The target is the UPF0102 protein OO016_04365 from Flavobacteriaceae.

Target sequence: MGDSYLLGKRGEDAAAKFLQEIGYEIIGRNYRYMKAEIDLIARKGDTLAIVEVKTRTGTPLEKVLDAIHRRKIERLLQAADHFIVSNQLQVNARFDIIWITRDRKGFKLDHIENAFYHF

Starting nanobody (VHH) binder, numbered sequentially: EVQLLESGGGEVQPGGSLRLSCAASGFTFSDSLLSWYRQAPGKQREWVSTIILRGIYNYAESVKGRFTISRDNAKNTLYLQMSSLRAEDTAVYYCARARDLGGLTSESNVDVWGQGTLVTVKP

Backbone model:
């Protein structure tokens, strides 16, 4: 019925909680700018994590990374830039994926830092 | 013709400040990937800093906290504000445009170089 939608929403909540547990402050959720939406924006010190949350069952991570298109990355960069500049932040942006799968004990999270590019 | 032209170099005492400028022409500046590199005498050219848009940037560890990269899209100009300068910062500084996102700190990914501007930090 709406199981994939509900799984995705609960996945985003789980990702936010995970980031908070490891010291990040969630400072944005579902941030929209023009044609882009950033799932989570989290800050820890001078690092700003721009996070894409993916909730899947049975899908290899390799295929998920392949499915992220250049156009989506460019749009995420524009949205992140707008967020940083408009809020006058002095941070180093990092683009992450949180990959969530359901198992018998609840959600399993894989946090892939610098998943799109890095310096 | 695509061009990058650096200016603002000169001599400065340790602990001093300089602001380098890079005037760009011949391409769409606002969506370009821009970097600073430097080459000290007898050394290989090394990456200093890259800015993607206006607020997405990074720095070589040796200059973090002392150097600030910025761009002014209205003036087609890239800047490097250098402060707390040290003798080891003495180098020719180059403005550069990266080809793509595939190597933001690698000079093999640079498709346009400036001529360079000399910065000398006197002991």
């Amino acid at each position: 019925m709406g199981d994939s939608y509900l799984l995705g929403k609960r996945g985003e909540d789980a990702a936010a909680k995970f980031l908070q547990e490891i010291g990040y402050e969630i400072i944005g959720r579902n941030y929209r700018y023009m044609k882009a939406e950033i799932d989570l924006i989290a800050r820890k010190g001078d690092t700003l994590a721009i996070v894409e949350v993916k909730t899947r069952t049975g899908t290899p991570l390799e295929k998920v990374l392949d499915a992220i298109h250049r156009r989506k990355i460019e749009r995420l960069l524009q949205a992140a830039d707008h967020f940083i500049v408009s809020n006058q932040l002095q941070v180093n942006a990092r683009f992450d994926i949180i990959w969530i799968t359901r198992d018998r004990k609840g959600f399993k999270l894989d946090h892939i830092e610098n998943a799109f590019y890095h310096f | 013709e695509v061009q990058l032209l650096e200016s603002g170099g000169g001599e400065v005492q340790p602990g001093g400040s300089l602001r380098l400028s890079c005037a760009a022409s011949g391409f769409t500046f606002s969506d370009s990937l821009l970097s600073w590199y430097r080459q000290a005498p007898g050394k290989q050219r090394e990456w200093v800093s890259t800015i993607i848009l206006r607020g997405i940037y990074n720095y070589a560890e040796s200059v973090k906290g002392r150097f600030t990269i910025s761009r002014d899209n209205a003036k087609n100009t890239l800047y490097l504000q250098m402060s707390s300068l040290r003798a080891e910062d003495t180098a020719v500084y180059y403005c550069a445009r990266a080809r793509d996102l595939g190597g933001l700190t690698s000079e093999s990914n640079v498709d346009v170089w400036g001529q360079g501007t000399l910065v000398t930090v006197k002991p």

All structures and binding outcomes described here are computed predictions, not measurements.

Trial 1 makes G55S/Y57T in the binder's CDR2, where the Gly55 backbone hydrogen-bonds to target Asp81 and Tyr57 to the backbone of target Val91. Introduced into the binder, the pair gives an improved predicted affinity, and this variant becomes the current lead. Ser55 keeps the backbone bond, adds hydrogen bonds to the side chain and backbone of target Asp81, and touches target Ile84. Thr57 makes a backbone-to-backbone bond with target Ala93. A small hydroxyl side chain plausibly suits the nearby carboxylate, but either mutation could account for the gain.

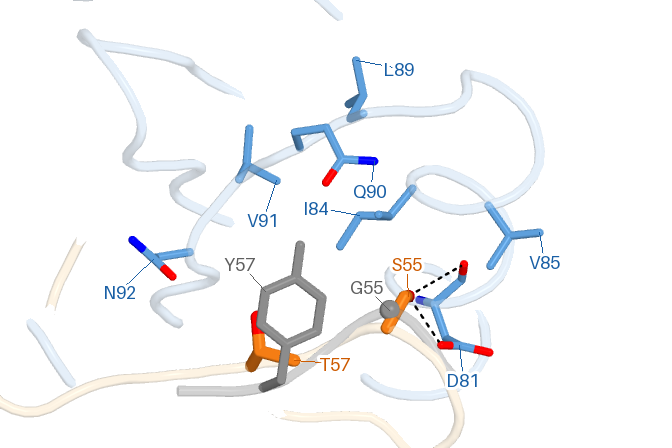
G55S/Y57T near target Asp81, Ile84 and Val91, with old side chains gray, new ones orange and target residues blue. Only one of the repeated predictions is pictured each time, with dashes for its possible hydrogen bonds; the description keeps to bonds found in a majority of the models.

Trial 2 applies L53E/I56K to the current lead. Binder Leu53 lies against target Leu77, Gln78 and Asp81, and binder Ile56 against target Leu77, Asp81 and Ala93. In terms of predicted binding, this is a large step backward. The variant cannot be placed reliably on the target, so its contacts are unknown. Burying two charges against this partly nonpolar helix face is probably costly.

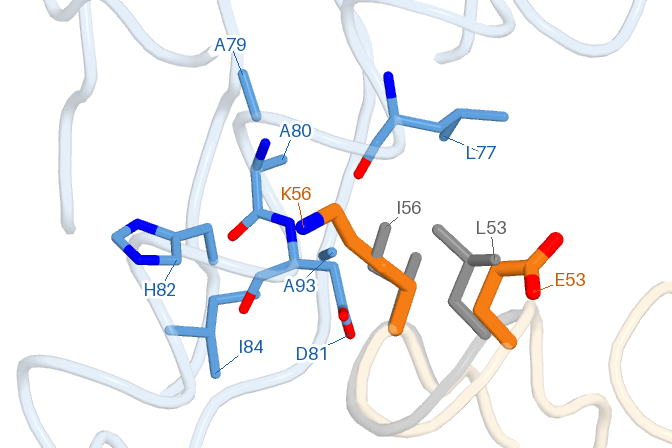
L53E/I56K laid onto the earlier design's pose, near target Leu77, Asp81 and Ala93.

Trial 3 tests R54F/S55V. Binder Arg54 forms a salt bridge with target Asp81 and touches target Val85, while binder Ser55 hydrogen-bonds to the same aspartate. The modelled complex is likely much looser than with the current lead. No dependable binding geometry emerges, perhaps because neither new side chain can offer the carboxylate a charge or a hydrogen bond.

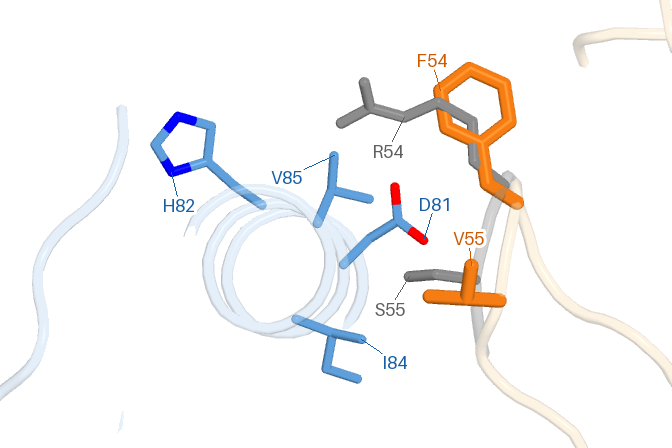
R54F/S55V beside target Asp81, Ile84 and Val85.

Trial 4, R54E/N58Y, replaces the arginine paired with target Asp81 and an asparagine bonded to the backbone of target Ala93. The expected effect is that binding gets weaker. Binder Tyr58 reaches target Tyr117, but Glu54 brings a negative charge close to target Asp81, and binder Ser55 loses its bond to that residue's backbone. Repulsion in place of a salt bridge is the likely cost.

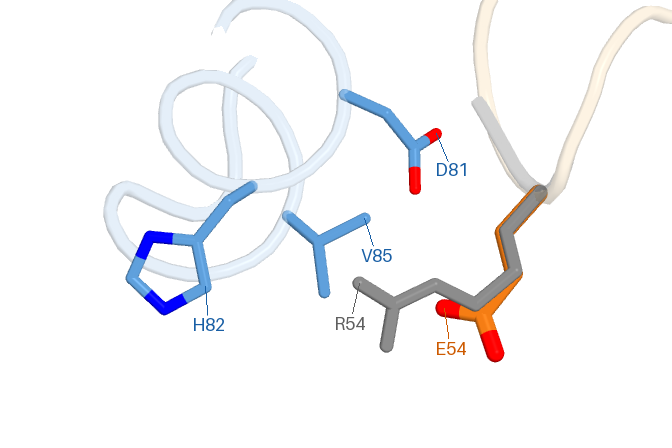
R54E beside target Asp81, His82 and Val85.

Trial 5 introduces L33V/T57Y. Binder Leu33, in CDR1, has no persistent target contact, and Thr57 pairs with the backbone of target Ala93. Predicted affinity stands above that of the current lead, and both mutations are carried forward. Val33 likewise makes no lasting contact, while the restored Tyr57 bonds to the backbone of target Val91. Binder Ile52 and Leu101 gain contacts with target Phe119 and Glu74, respectively, although Ser55 loses its bond to the target Asp81 backbone. The binder's loops may settle differently, through either mutation.

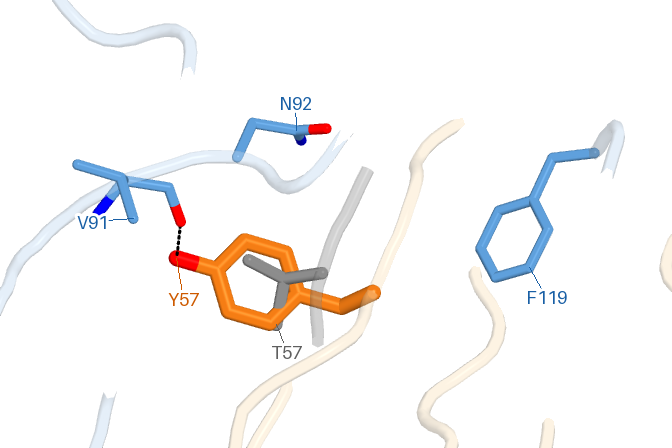
T57Y near target Val91, Asn92 and Phe119.

Trial 6 makes G102F/L104P in CDR3, where binder Gly102 only grazes target Arg70 and Leu104 rests on target Tyr117 and Phe119. In terms of computed binding, the pair is an improvement over the current lead and is retained. Phe102 packs against target Arg70, Ile73, Glu74 and Tyr117, whereas Pro104 has no stable contact. Binder Asp100 gains a salt bridge with target Arg70, and the binder's Leu101 backbone bonds to target Tyr117. The aromatic ring probably covers surface that glycine leaves open, and proline may help shape the loop.

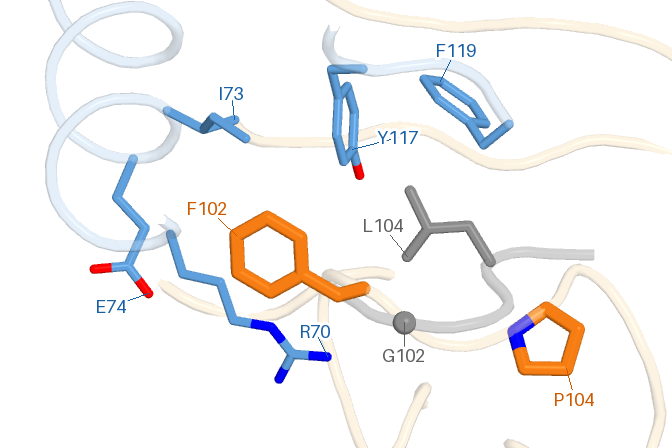
G102F/L104P near target Arg70, Ile73, Glu74, Tyr117 and Phe119.

Trial 7 tests R54S/N58H. Binder Arg54 engages target Asp81 and Val85, and Asn58 now touches target Phe119 and bonds to its backbone. The modelled complex is likely looser than with the current lead. Ser54 keeps only the backbone bond to target Asp81, and His58 touches target Phe119 without the hydrogen bond. The loss of these polar interactions may be enough to matter, even with no repulsion added.

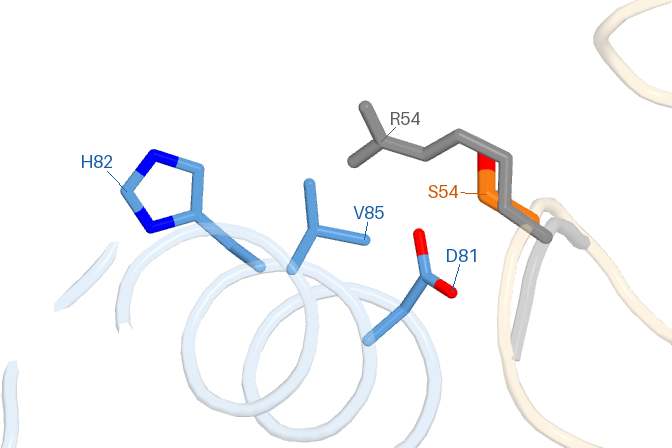
R54S beside target Asp81, His82 and Val85.

Trial 8 introduces Y57F/F102L. Binder Tyr57 hydrogen-bonds to target Val91 and Asn92, while Phe102 spans target Arg70, Ile73, Glu74 and Tyr117. The predicted effect is that binding gets weaker. Phe57 rests on target Asn92 with neither bond, and Leu102 reaches only target Arg70. Both the missing hydroxyl and the reduced packing could contribute.

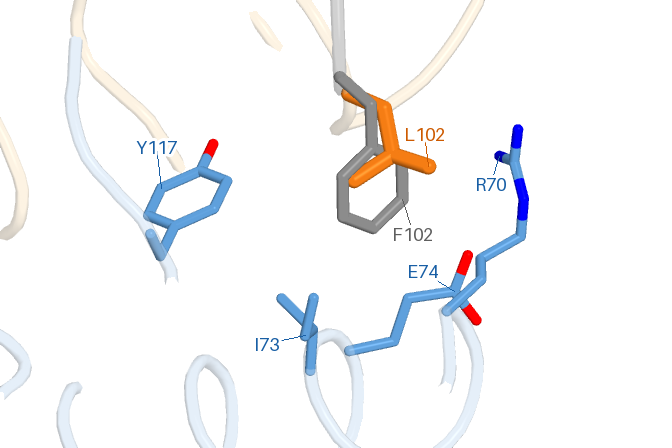
F102L near target Arg70, Ile73, Glu74 and Tyr117.

Trial 9, I56V/F102G, changes binder Ile56, now seated among target Leu77, Asp81, Phe95 and Phe119, along with the ring beside target Ile73. Computed affinity stands below that of the current lead. Val56 touches target Ala93 and Phe119, Gly102 merely brushes the surface, and binder Leu101 loses its hold on target Tyr117. The smaller residues probably leave both sites underfilled.

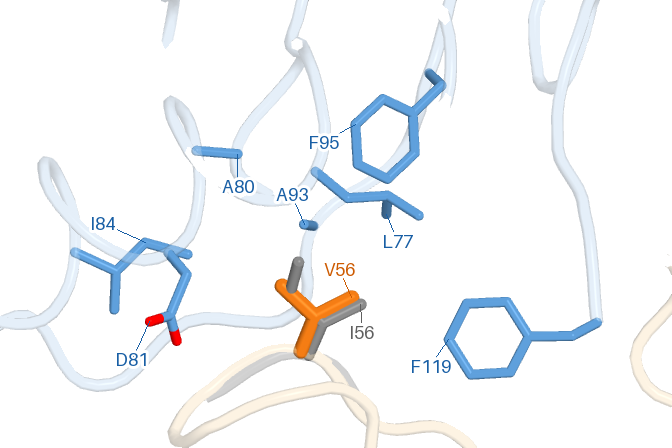
I56V among target Leu77, Asp81, Ala93, Phe95 and Phe119.

Trial 10 makes L101I/F102L. Binder Leu101 lies on target Glu74, Leu77 and Tyr117, sharing the first and last with Phe102. Introduced into the binder, these mutations give a compromised predicted affinity. Leu102 here retains the ring's partners, while Ile101 keeps its backbone bond but packs only on target Glu74. Side-chain shape therefore seems to matter as well as hydrophobicity.

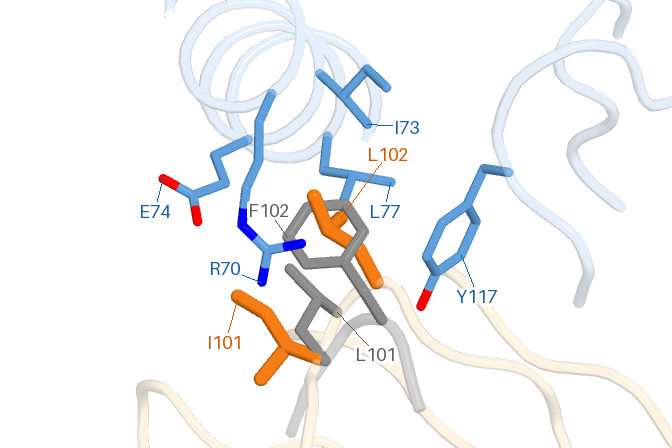
L101I/F102L near target Arg70, Glu74, Leu77 and Tyr117.

Trial 11 tests L53E/D100E. Binder Leu53 covers target Leu77, Gln78 and Asp81, and Asp100 pairs with target Arg70. In terms of predicted binding, this is a large step backward from the current lead. Glu100 preserves the salt bridge, but Glu53 loses target Leu77 and Gln78 and sits near the like charge of target Asp81. Binder Leu101 also disengages from target Tyr117. L53E, shared with trial 2, is the likelier cause, though neither trial isolates it.

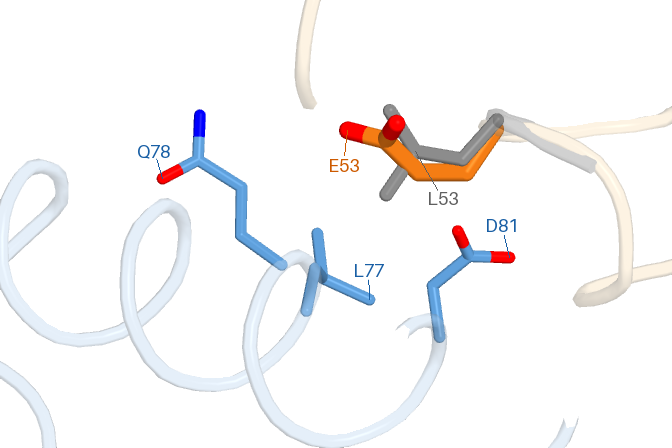
L53E beside target Leu77, Gln78 and Asp81.

Trial 12, R54D/L101V, replaces the salt-bridge partner of target Asp81 and the leucine on target Glu74, Leu77 and Tyr117. The modelled complex is likely far looser than with the current lead. Asp54 places its carboxylate near target Asp81, Val101 hardly reaches target Leu77, and binder Phe102 loses target Tyr117. Repulsion in CDR2 probably compounds poorer packing in CDR3.

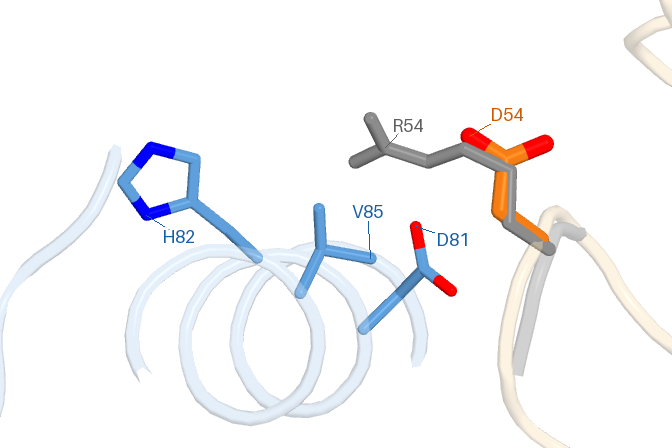
R54D beside target Asp81, His82 and Val85.

Trial 13 introduces D100S/L101G, altering the aspartate paired with target Arg70 and the adjacent leucine on target Glu74, Leu77 and Tyr117. The expected effect is that binding gets weaker. Ser100 has no lasting contact, and Gly101 only skims target Glu74. Both residues appear too small to replace the lost interactions.

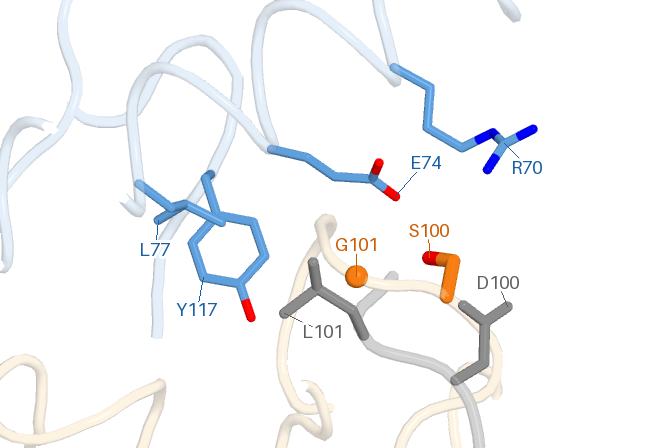
D100S/L101G near target Arg70, Glu74, Leu77 and Tyr117.

Trial 14 makes I52T/S55A. Binder Ile52 lies against target Tyr117 and Phe119, and Ser55 engages target Asp81 and Ile84. Predicted affinity stands far below that of the current lead. Thr52 makes only glancing contact with target Asp81 and Phe119. Ala55 retains the backbone bond and packing but cannot make the side-chain bond to target Asp81. Reduced burial of the aromatic rings and loss of the serine hydroxyl may both contribute.

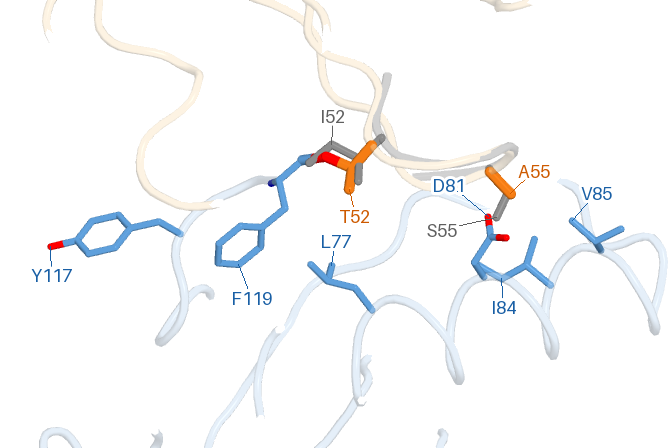
I52T/S55A near target Asp81, Ile84, Tyr117 and Phe119.

Trial 15 tests L101P/T105P. Binder Leu101 contacts target Glu74, Leu77 and Tyr117, and Thr105 touches target Phe119. Introduced into the binder, the prolines give a reduced computed affinity. Pro105 still touches target Phe119, while Pro101 keeps only the backbone bond to target Tyr117. Lost leucine packing is a plausible cause, as is an overly constrained loop.

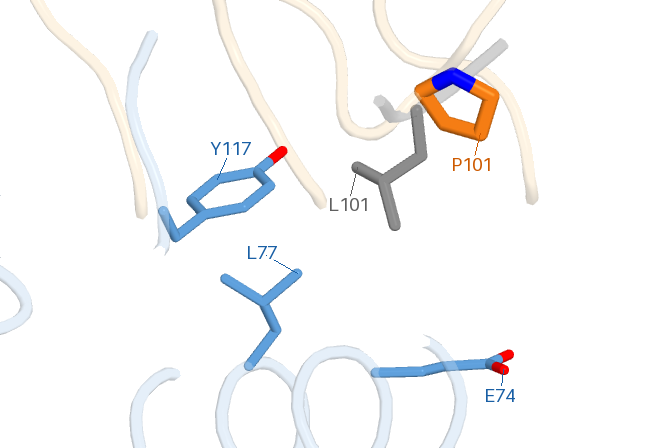
L101P near target Glu74, Leu77 and Tyr117.

Trial 16, R54F/F102L, changes the arginine on target Asp81 and Val85 and the ring on target Arg70, Ile73, Glu74 and Tyr117. In terms of predicted binding, it falls far behind the current lead. Phe54 keeps the backbone bond and touches target Val85 but forms no salt bridge. Leu102 loses target Glu74, and binder Leu101 no longer packs on target Tyr117. Nonpolar bulk at position 54 seems a poor substitute for charge, although F102L may add to the loss.

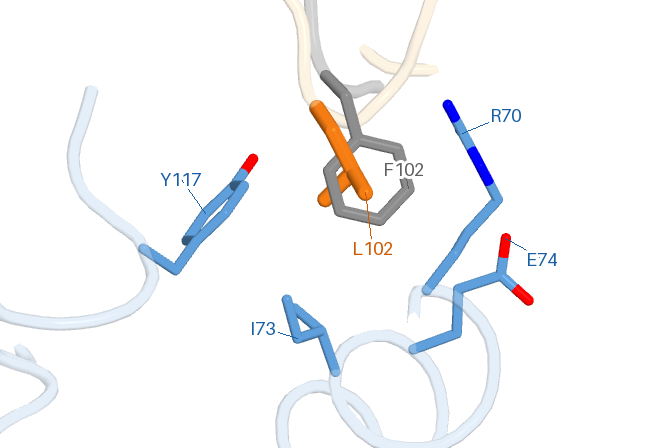
F102L beside target Arg70, Ile73, Glu74 and Tyr117.

The best design overall is that of trial 6. It differs from the start by L33V/G55S/G102F/L104P and is predicted to bind far better, with a confidently modelled interface.

Final sequence: EVQLLESGGGEVQPGGSLRLSCAASGFTFSDSVLSWYRQAPGKQREWVSTIILRSIYNYAESVKGRFTISRDNAKNTLYLQMSSLRAEDTAVYYCARARDLFGPTSESNVDVWGQGTLVTVKP

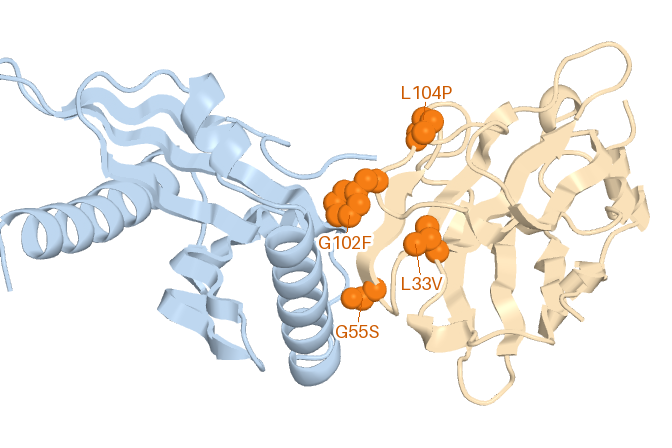
The whole final complex, with the target pale blue, the binder pale orange and side chains that differ from the start as orange spheres.

The predictions favor a binder that engages both the target helix from Arg70 to Val85 and the target loop bearing Tyr117 and Phe119. Because mutations come in pairs, preferences at single positions remain inferences. In CDR2, target Asp81 is best met by a positive Arg54 and the small hydroxyl of Ser55, with hydrophobic binder Ile52, Leu53 and Ile56 covering target Leu77 and the nearby aromatic rings. Binder Tyr57 and Asn58 add hydrogen bonds to the target backbone. In CDR3, the models favor an acid at 100 facing target Arg70, leucine at 101 and phenylalanine at 102, with proline accommodated at 104. They disfavor acids at binder positions 53 and 54, removal of the polar partners of target Asp81, and smaller or differently branched side chains at binder positions 52, 56, 101 and 102.